# A nanobody on the helical face of FliT

The surface covered by this nanobody was a helical face of the flagellar protein FliT from Herbaspirillum, where hydrophobic side chains lay among charged ones. Every complex described here was modelled, and every binding outcome is a prediction rather than a measurement.

Target sequence: MNGDDVIAIYESISKLTDEMLAAARAADWELLATLESQCGKHIANLKNCEDNVSLTDAHRNRKVDIIKKILEDDRDIRNLTEPGLRKLSALIQSNQTEQKLLNTYGMGG

Starting nanobody: QLQLVESGGGLVQAGGSMRLSCAASRNIGSLSMGWHRQAPGKQRELVAKILFFSILYADSVKGRFTISRDNTKNTVYLQMNSLKVEDTAVYYCAAGRSMFIFDYWGQGTQVTVSS

Modelled complex:
């Protein structure tokens, strides 16, 4: 594995975060979850190889730029999804609580 | 400010089980939560992470460890089964508003697995 391979992994993560941002904007929560899992696997792979690779100054500069983009996407995704996650969680929890009460005590909500 | 306090660590025999708890000082429902561990002389490594939409496990613990959360108690758990001597480490609870960066860390709890 060389410096170009390391940069390619960072580029793959950035592509995934772009797709995640698009999924969040479209409220496609299933796709977002799939992409998140794929992104997490790439991050784990990066940690397995990065320490063994020397980067040129050009590669280090590209890495910094890609990381800035990734972190910006992550922030935008979170800003779009945190209110939606609270709303969705509340709806799911309300339905689950209602079903548990109906099943256990004959209540509805 | 979010405070995280781990508990449940200690000494356990290989093959045994242990459950770690991480109590949060405020609501954790909108946070990514995770457990990391650091064995002597090694770098801290991810053990398990509840992301916003998915859960990740390190390959070394898949099938043996389970992360879960109870938002009503603001608590995250790590159930550790079939423990091995190699699982001996300080275990840290972590939380963040980012999938890449944990912003908050606990002080850690020691887990020692004896043969």
């Amino acid at each position: 594995m060389n410096g170009d391979d390391v940069i390619a992994i960072y580029e793959s993560i950035s592509k995934l975060t772009d797709e995640m941002l698009a999924a969040a904007r479209a409220a496609d929560w299933e796709l977002l979850a799939t992409l998140e899992s794929q992104c997490g696997k790439h991050i784990a792979n990066l940690k397995n190889c990065e320490d063994n690779v020397s980067l040129t100054d050009a590669h280090r500069n590209r890495k910094v730029d890609i990381i800035k983009k990734i972190l910006e996407d992550d922030r935008d995704i979170r800003n779009l999804t945190e209110p939606g996650l609270r709303k969705l969680s509340a709806l799911i929890q309300s339905n689950q609580t209602e079903q548990k009460l109906l099943n256990t005590y004959g209540m509805g909500g | 400010q979010l405070q995280l306090v781990e508990s449940g660590g200690g000494l356990v025999q290989a093959g045994g089980s242990m459950r770690l708890s991480c109590a949060a000082s405020r609501n954790i429902g909108s946070l990514s939560m995770g457990w990391h561990r650091q064995a002597p002389g090694k770098q801290r490594e991810l053990v398990a992470k509840i992301l916003f939409f998915s859960i990740l496990y390190a390959d070394s613990v898949k099938g043996r460890f389970t992360i879960s959360r109870d938002n009503t108690k603001n608590t995250v758990y790590l159930q550790m089964n079939s423990l091995k001597v190699e699982d001996t480490a300080v275990y840290y609870c972590a939380a963040g508003r980012s999938m890449f960066i944990f912003d908050y860390w606990g002080q850690g709890t020691q887990v020692t697995v004896s043969s």

Numbering runs sequentially along each chain and follows no antibody scheme. At the start, the binder's CDR2 loop gathered around target Glu36, while CDR3 reached across target Met20, Ile43, Leu71 and Asp74. Each round made two swaps in the working design, the best variant up to that point.

## The CDR loops across the helices

Round 1 put lysine in place of Phe52 and isoleucine in place of Phe53. Both old residues hydrogen-bonded through the backbone to target Glu36; the first ring lay against target Arg78 and Leu85, the second against Leu32, Ala33, Glu36 and Thr81. The predicted effect on affinity was detrimental. No reliable pose emerged, though losing two broad nonpolar surfaces was a plausible cause.

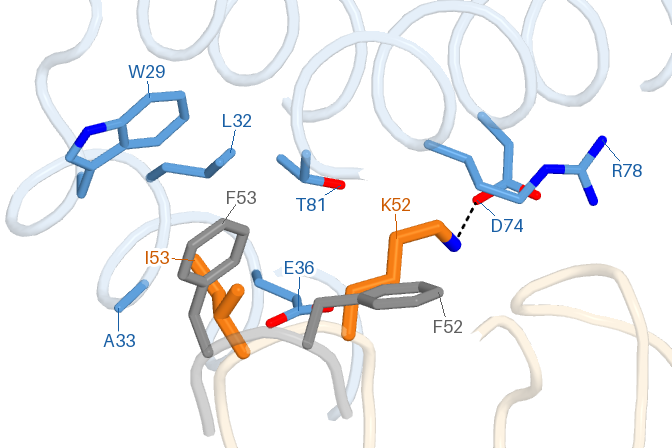
Lysine in place of Phe52 and isoleucine in place of Phe53 near target Leu32, Glu36 and Arg78, with old side chains gray, new ones orange and target residues blue. Dashes in these pictures mark polar contacts in a single prediction; the text goes by what most predictions agree on, which may be fewer bonds.

Round 2 tried tryptophan in place of Arg97, which leaned on target Arg78, and tyrosine in place of Ser98, which hydrogen-bonded to target Asp74. In the model, the binder appeared no better or worse at binding, so neither swap was kept. The pose shifted, with Tyr98 meeting target Leu71, Asp74 and Leu101 and Trp97 retaining only a backbone bond to Arg78. New packing may have balanced the lost contacts.

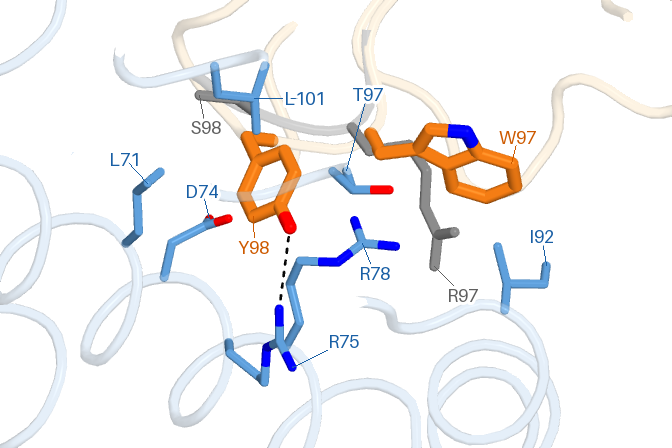
Tryptophan in place of Arg97 and tyrosine in place of Ser98 near target Leu71, Asp74 and Arg78, with the old binder laid onto the new pose.

Round 3 placed tyrosine in place of Ser30, which grazed target Arg78, and asparagine in place of Leu56, which covered target Gly40. With these introduced, the predicted complex was about as tight, and the working design stood. Tyr30 reached target Glu82, Leu85 and Arg86, hydrogen-bonding to the last, while Asn56 found no lasting partner. Gain and loss may have cancelled.

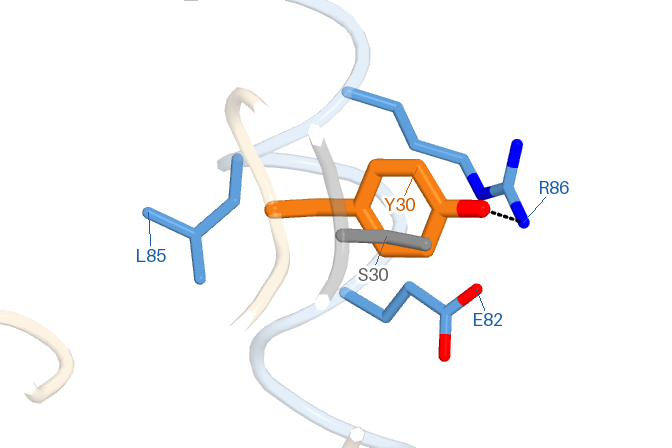
Tyrosine in place of Ser30 beside target Glu82, Leu85 and Arg86.

## Around target Glu36 and Arg78

Round 4 brought valine in place of Phe53, the ring on target Leu32 and Ala33, and arginine in place of Ser54, which bonded to target Glu36 through both backbone and hydroxyl. The expected effect on affinity was strongly detrimental. The binder could not be placed with confidence. Arginine complements glutamate in charge, but may have been too long for this close approach.

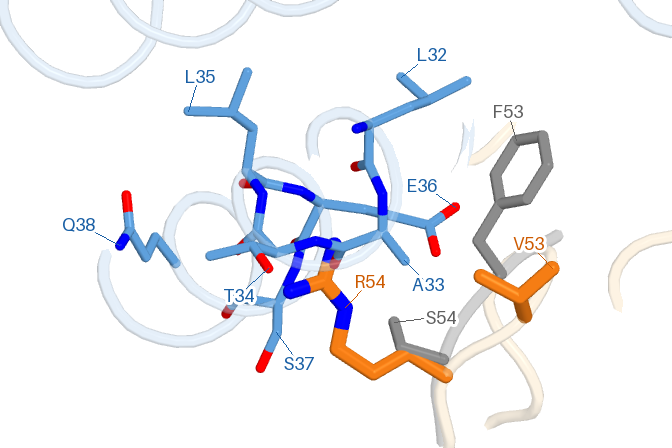
Valine in place of Phe53 and arginine in place of Ser54 near target Ala33 and Glu36, laid onto the earlier pose.

Round 5 used glycine in place of Leu51, which touched target Glu36, and glutamate in place of Phe52, which rested on target Arg78 and Leu85. The modelled binder appeared worse at binding. Its position was uncertain, but a possible charge pair with Arg78 seemed a poor exchange for aromatic packing.

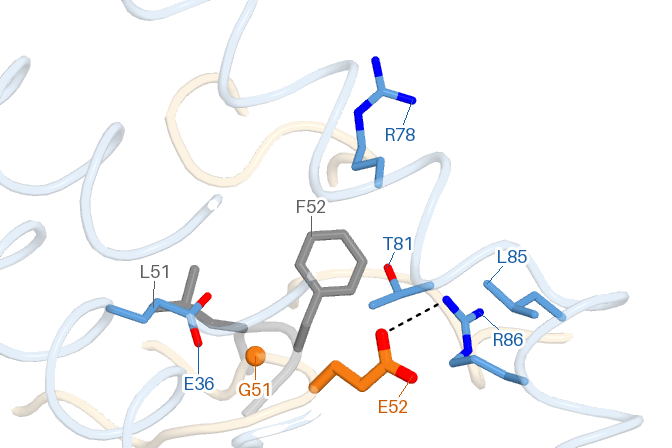
Glycine in place of Leu51 and glutamate in place of Phe52 near target Glu36, Arg78 and Leu85.

Round 6 put arginine in place of both Phe52 and Ser54, each a hydrogen-bond partner of target Glu36. With these introduced, the predicted complex was far weaker. No dependable geometry remained, perhaps because long cationic chains crowded the loop and brought like charge toward target Arg78.

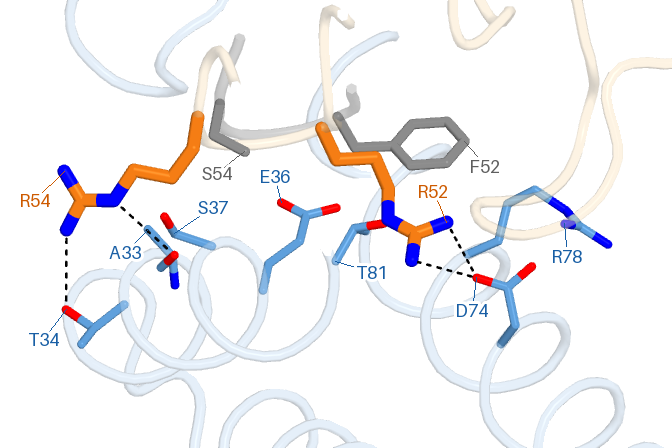
Arginine in place of Phe52 and Ser54 near target Glu36, Ser37 and Arg78.

Round 7 tried glycine in place of Ser54, bonded to target Glu36, and aspartate in place of Arg97, set against target Arg78. The computed effect on affinity was detrimental. The pose was unresolved; glycine removed the hydroxyl and may also have loosened CDR2.

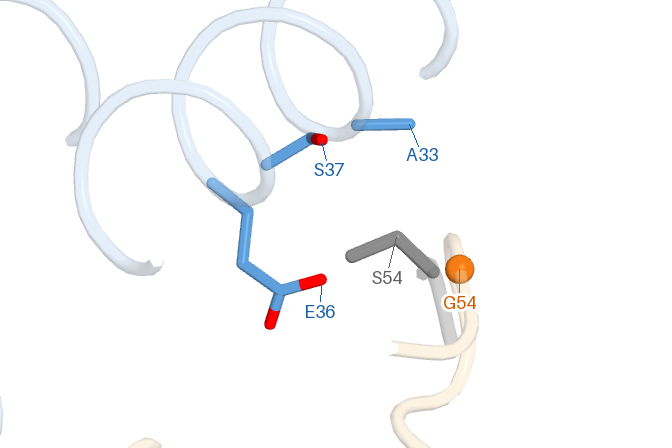
Glycine in place of Ser54 near target Ala33, Glu36 and Ser37, laid onto the earlier pose.

Round 8 brought glutamate in place of Arg97, beside target Arg78, and phenylalanine in place of Ile101, which touched target Leu71. In the model, the binder appeared better at binding, and this became the working design. Glu97 kept the backbone bond to Arg78 without forming a salt bridge, Phe101 stayed on Leu71, and binder Phe53 gained target Ile77. The larger ring may have covered the leucine better, though neither swap was tested alone.

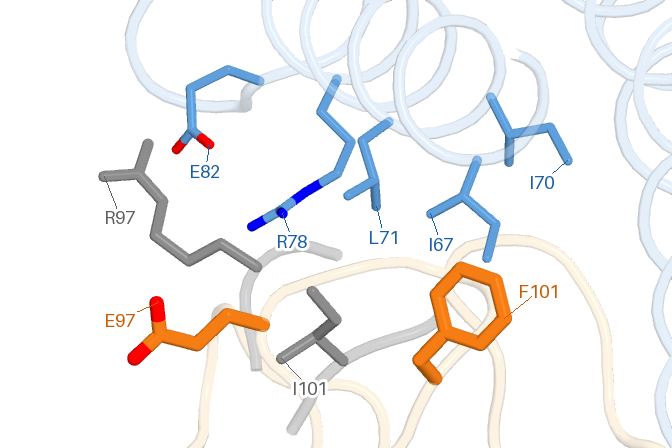
Glutamate in place of Arg97 and phenylalanine in place of Ile101 near target Ile70, Leu71 and Arg78.

Round 9 used valine in place of Leu51 and isoleucine in place of Ser54, both neighbours of target Glu36. Once they were introduced, the predicted complex was much weaker. Its contacts could not be trusted, but isoleucine has no hydroxyl to offer a carboxylate, and branching close to the backbone may have strained the loop.

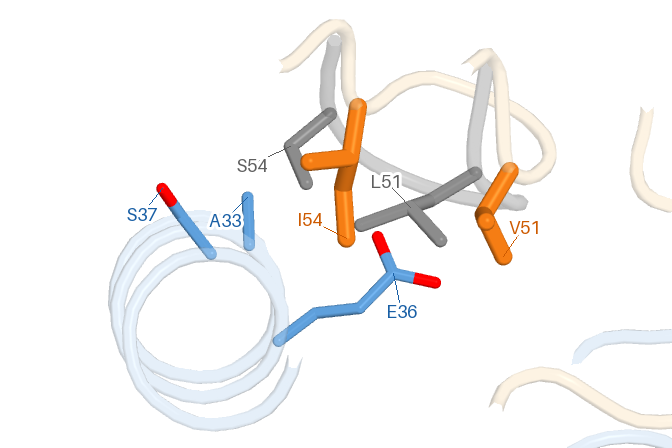
Valine in place of Leu51 and isoleucine in place of Ser54 near target Glu36, laid onto the earlier pose.

Round 10 put histidine in place of Phe52, which lay on target Arg78, and isoleucine in place of Ser54, the partner of target Glu36. The predicted effect on affinity was severely detrimental. No convincing pose formed, and the swap shared with round 9 cast suspicion on Ile54.

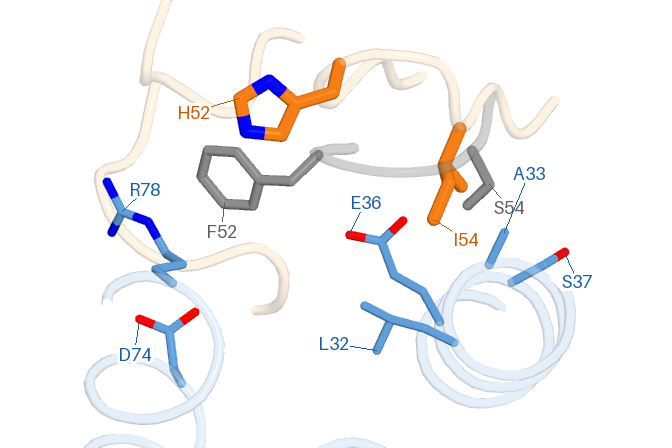
Histidine in place of Phe52 and isoleucine in place of Ser54 near target Glu36 and Arg78, laid onto the earlier pose.

Round 11 tried tryptophan in place of Phe53, nestled among target Leu32, Ile77 and Thr81, and aspartate in place of Ser54, on target Glu36. The modelled binder appeared far worse at binding. Its placement was doubtful; aspartate would probably repel Glu36, and the indole may have been too large.

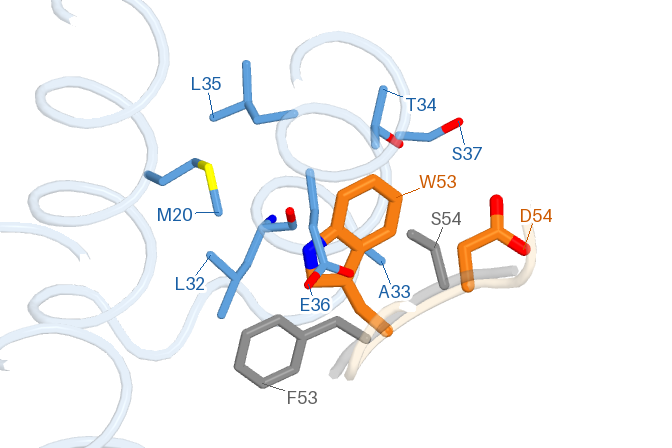
Tryptophan in place of Phe53 and aspartate in place of Ser54 near target Leu32 and Glu36, laid onto the earlier pose.

Round 12 brought arginine in place of both Gly29, which had no consistent target contact, and Glu97, which made a backbone bond to target Arg78. With these introduced, the predicted complex was tighter, and both were carried forward. Arg29 found no steady partner, the restored Arg97 kept the same bond, and binder Ser30 lost its backbone bond to Arg78. These contacts did not explain the gain.

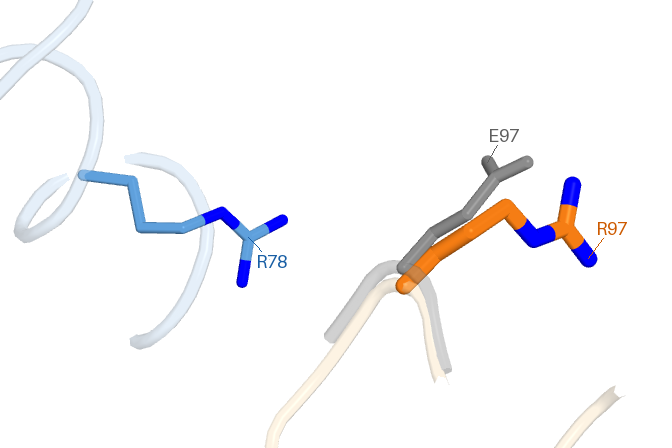
Arginine in place of Glu97 beside target Arg78.

Round 13 used glutamate in place of Phe52, against target Arg78, and tyrosine in place of Ser54, bonded to target Glu36. The expected effect on affinity was strongly detrimental. The model settled on no clear arrangement. Tyrosine's hydroxyl probably lay too far from the backbone to stand in for serine's.

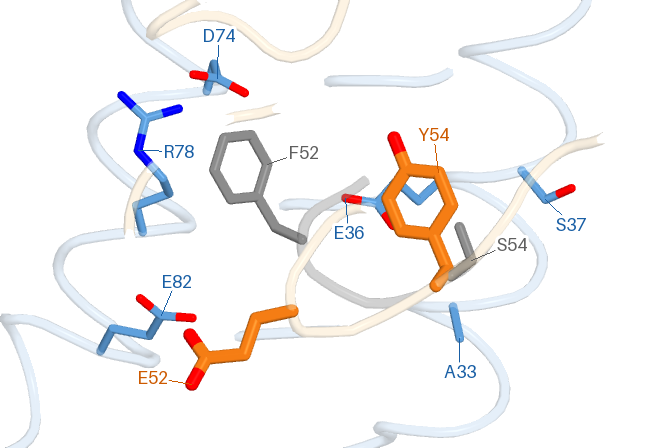
Glutamate in place of Phe52 and tyrosine in place of Ser54 near target Glu36 and Arg78, laid onto the earlier pose.

## The CDR3 patch and neighbouring CDR2

Round 14 put glycine in place of Ser54, on target Glu36, and phenylalanine in place of Met99, which lay among target Met20, Glu36, Cys39 and Ile43. In the model, the binder appeared much worse at binding. There was no reliable pose to inspect, but a rigid ring replacing flexible methionine may have compounded the loss of the hydroxyl.

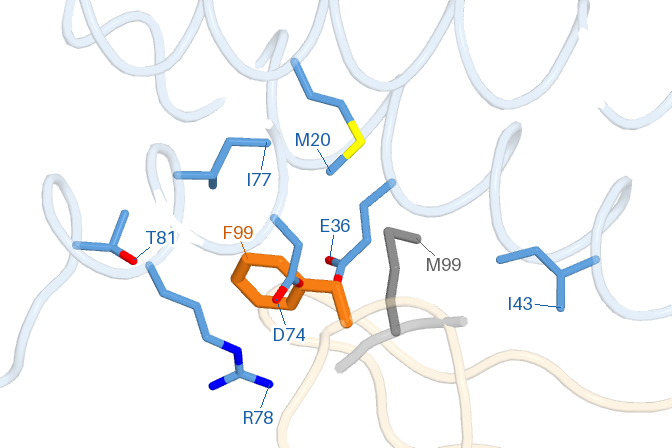
Phenylalanine in place of Met99 among target Met20, Glu36, Ile43 and Ile77.

Round 15 tried glycine in place of Leu51, which rested on target Glu36, and asparagine in place of Ser98, by then only brushing target Leu71, Asp74 and Arg78. With these introduced, the predicted complex was far tighter, and it became the working design. Gly51 scarcely met Glu36, while Asn98 settled against Leu71 and Asp74. Binder Met99 traded target Cys39 and Ile43 for Ile77 and Arg78, binder Phe100 picked up target Thr17, and binder Arg97 lost its bond to Arg78.

The pair seemed to let CDR3 reseat itself, although the credit could not be divided. Gly51 had also appeared in round 5, which suggested that Glu52 was the likelier liability there.

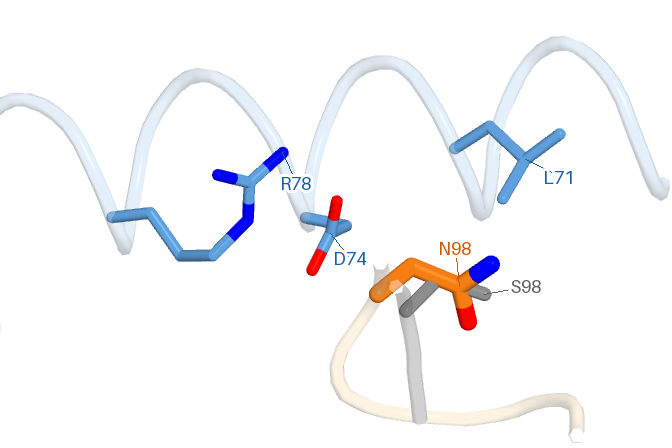
Asparagine in place of Ser98 beside target Leu71, Asp74 and Arg78.

Round 16 brought tryptophan in place of Phe53, which touched target Leu32, Ala33, Glu36, Ile77 and Thr81, and leucine in place of Ser54, on target Ala33 and Glu36. The computed effect on affinity was heavily detrimental. Trp53 retained only Leu32 and Thr81, and Leu54 only Ala33. The hydrogen bonds from binder residues 52 to 54 to Glu36 all vanished, and a new salt bridge to it from binder Lys49 apparently could not compensate.

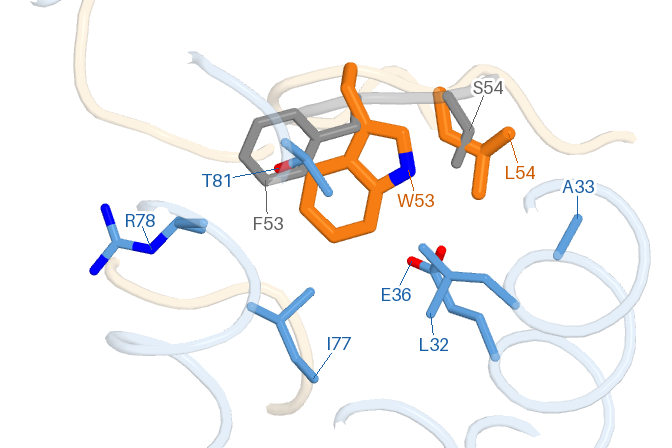
Tryptophan in place of Phe53 and leucine in place of Ser54 near target Leu32, Ala33 and Glu36, with the old binder laid onto the new pose.

Round 17 used leucine in place of Phe53, in that same site, and tryptophan in place of Phe101, which covered target Ile43, Ile70 and Leu71. The modelled binder appeared worse at binding. Leu53 kept its backbone bond to target Glu36 but no longer reached Ile77 or Thr81, while Trp101 exchanged target Ile43 for Ile67. Poorer filling of either site could have accounted for the loss.

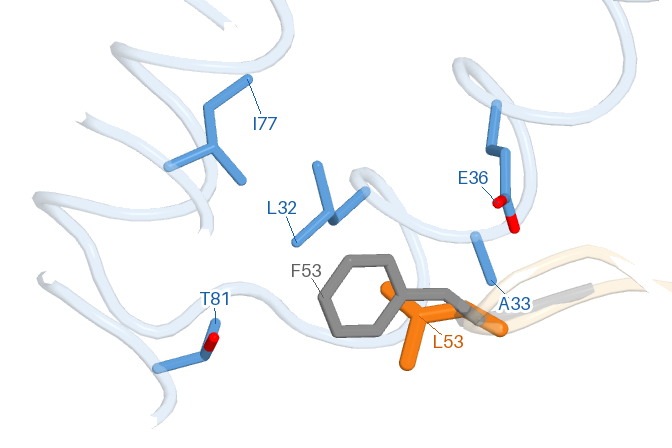
Leucine in place of Phe53 among target Leu32, Ala33, Glu36, Ile77 and Thr81.

Round 18 put isoleucine in place of Leu56, over target Gly40 and Lys41, and histidine in place of Asn98, against target Leu71 and Asp74. Once they were introduced, the predicted complex was far weaker. Ile56 lay on target Ser37 and Gly40, and His98 gained a hydrogen bond to Asp74. However, binder Met99 lost target Arg78 and binder Phe101 lost target Ile43, suggesting that the surrounding packing outweighed the new bond.

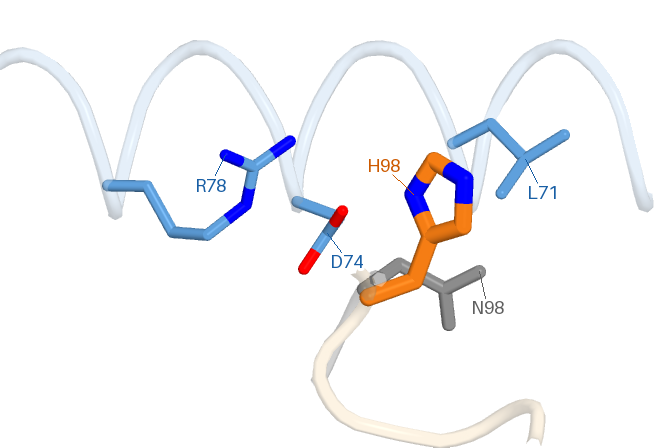
Histidine in place of Asn98 beside target Leu71, Asp74 and Arg78.

Round 19 tried histidine in place of Phe52, on target Arg78, and tyrosine in place of Phe100, surrounded by target Thr17, Met20, Cys39, Ile43, Ile70 and Asp74. The predicted effect on affinity was strongly detrimental. His52 kept its backbone bond to target Glu36 but left Arg78, as did binder Met99. Tyr100 lost target Met20, and binder Phe101 lost Ile70. Either ring may have been too polar, since burying an unpaired polar group is costly.

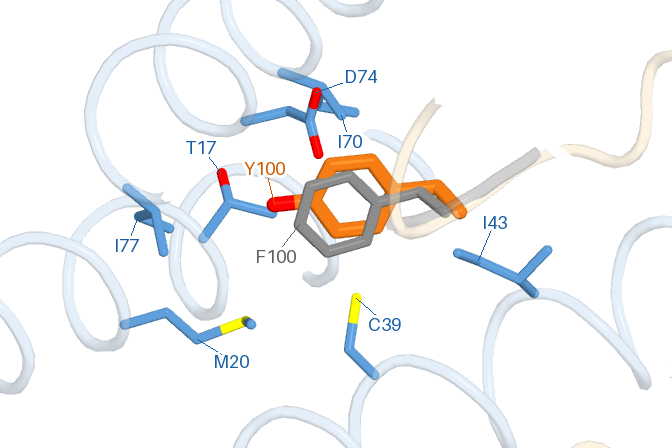
Tyrosine in place of Phe100 among target Thr17, Met20, Ile43 and Ile70.

## The whole interface

The best design came from round 15 and was predicted to bind far better than the start, with a confidently modelled interface. It carried arginine in place of Gly29, glycine in place of Leu51, asparagine in place of Ser98 and phenylalanine in place of Ile101.

Final nanobody: QLQLVESGGGLVQAGGSMRLSCAASRNIRSLSMGWHRQAPGKQRELVAKIGFFSILYADSVKGRFTISRDNTKNTVYLQMNSLKVEDTAVYYCAAGRNMFFFDYWGQGTQVTVSS

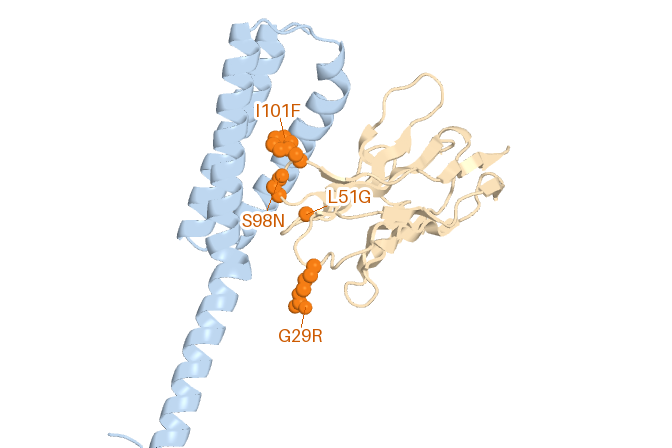
The whole final complex, with the target pale blue, the binder pale orange and side chains that differ from the start as orange spheres.

Because swaps came in pairs, the preferences of single positions remained inferences. The predictions favored a CDR2 that held target Glu36 through backbone bonds from binder residues 52 to 54 and the small hydroxyl side chain of Ser54. Beside it they favored phenylalanine at binder position 52, against target Arg78, and at 53, spanning target Leu32 to Ile77 and Thr81.

In CDR3 they favored compact, polar Asn98 by target Asp74, flexible Met99 between target Met20 and Ile77, and nonpolar Phe100 and Phe101 over the patch around target Ile43 and Ile70. Binder position 51 needed no side chain in this setting, and position 97 tolerated either charge. The changes to avoid were charge or polarity at 52, a resized side chain at 53, and any replacement of Ser54, each of which came with weaker predicted binding whenever it was tried.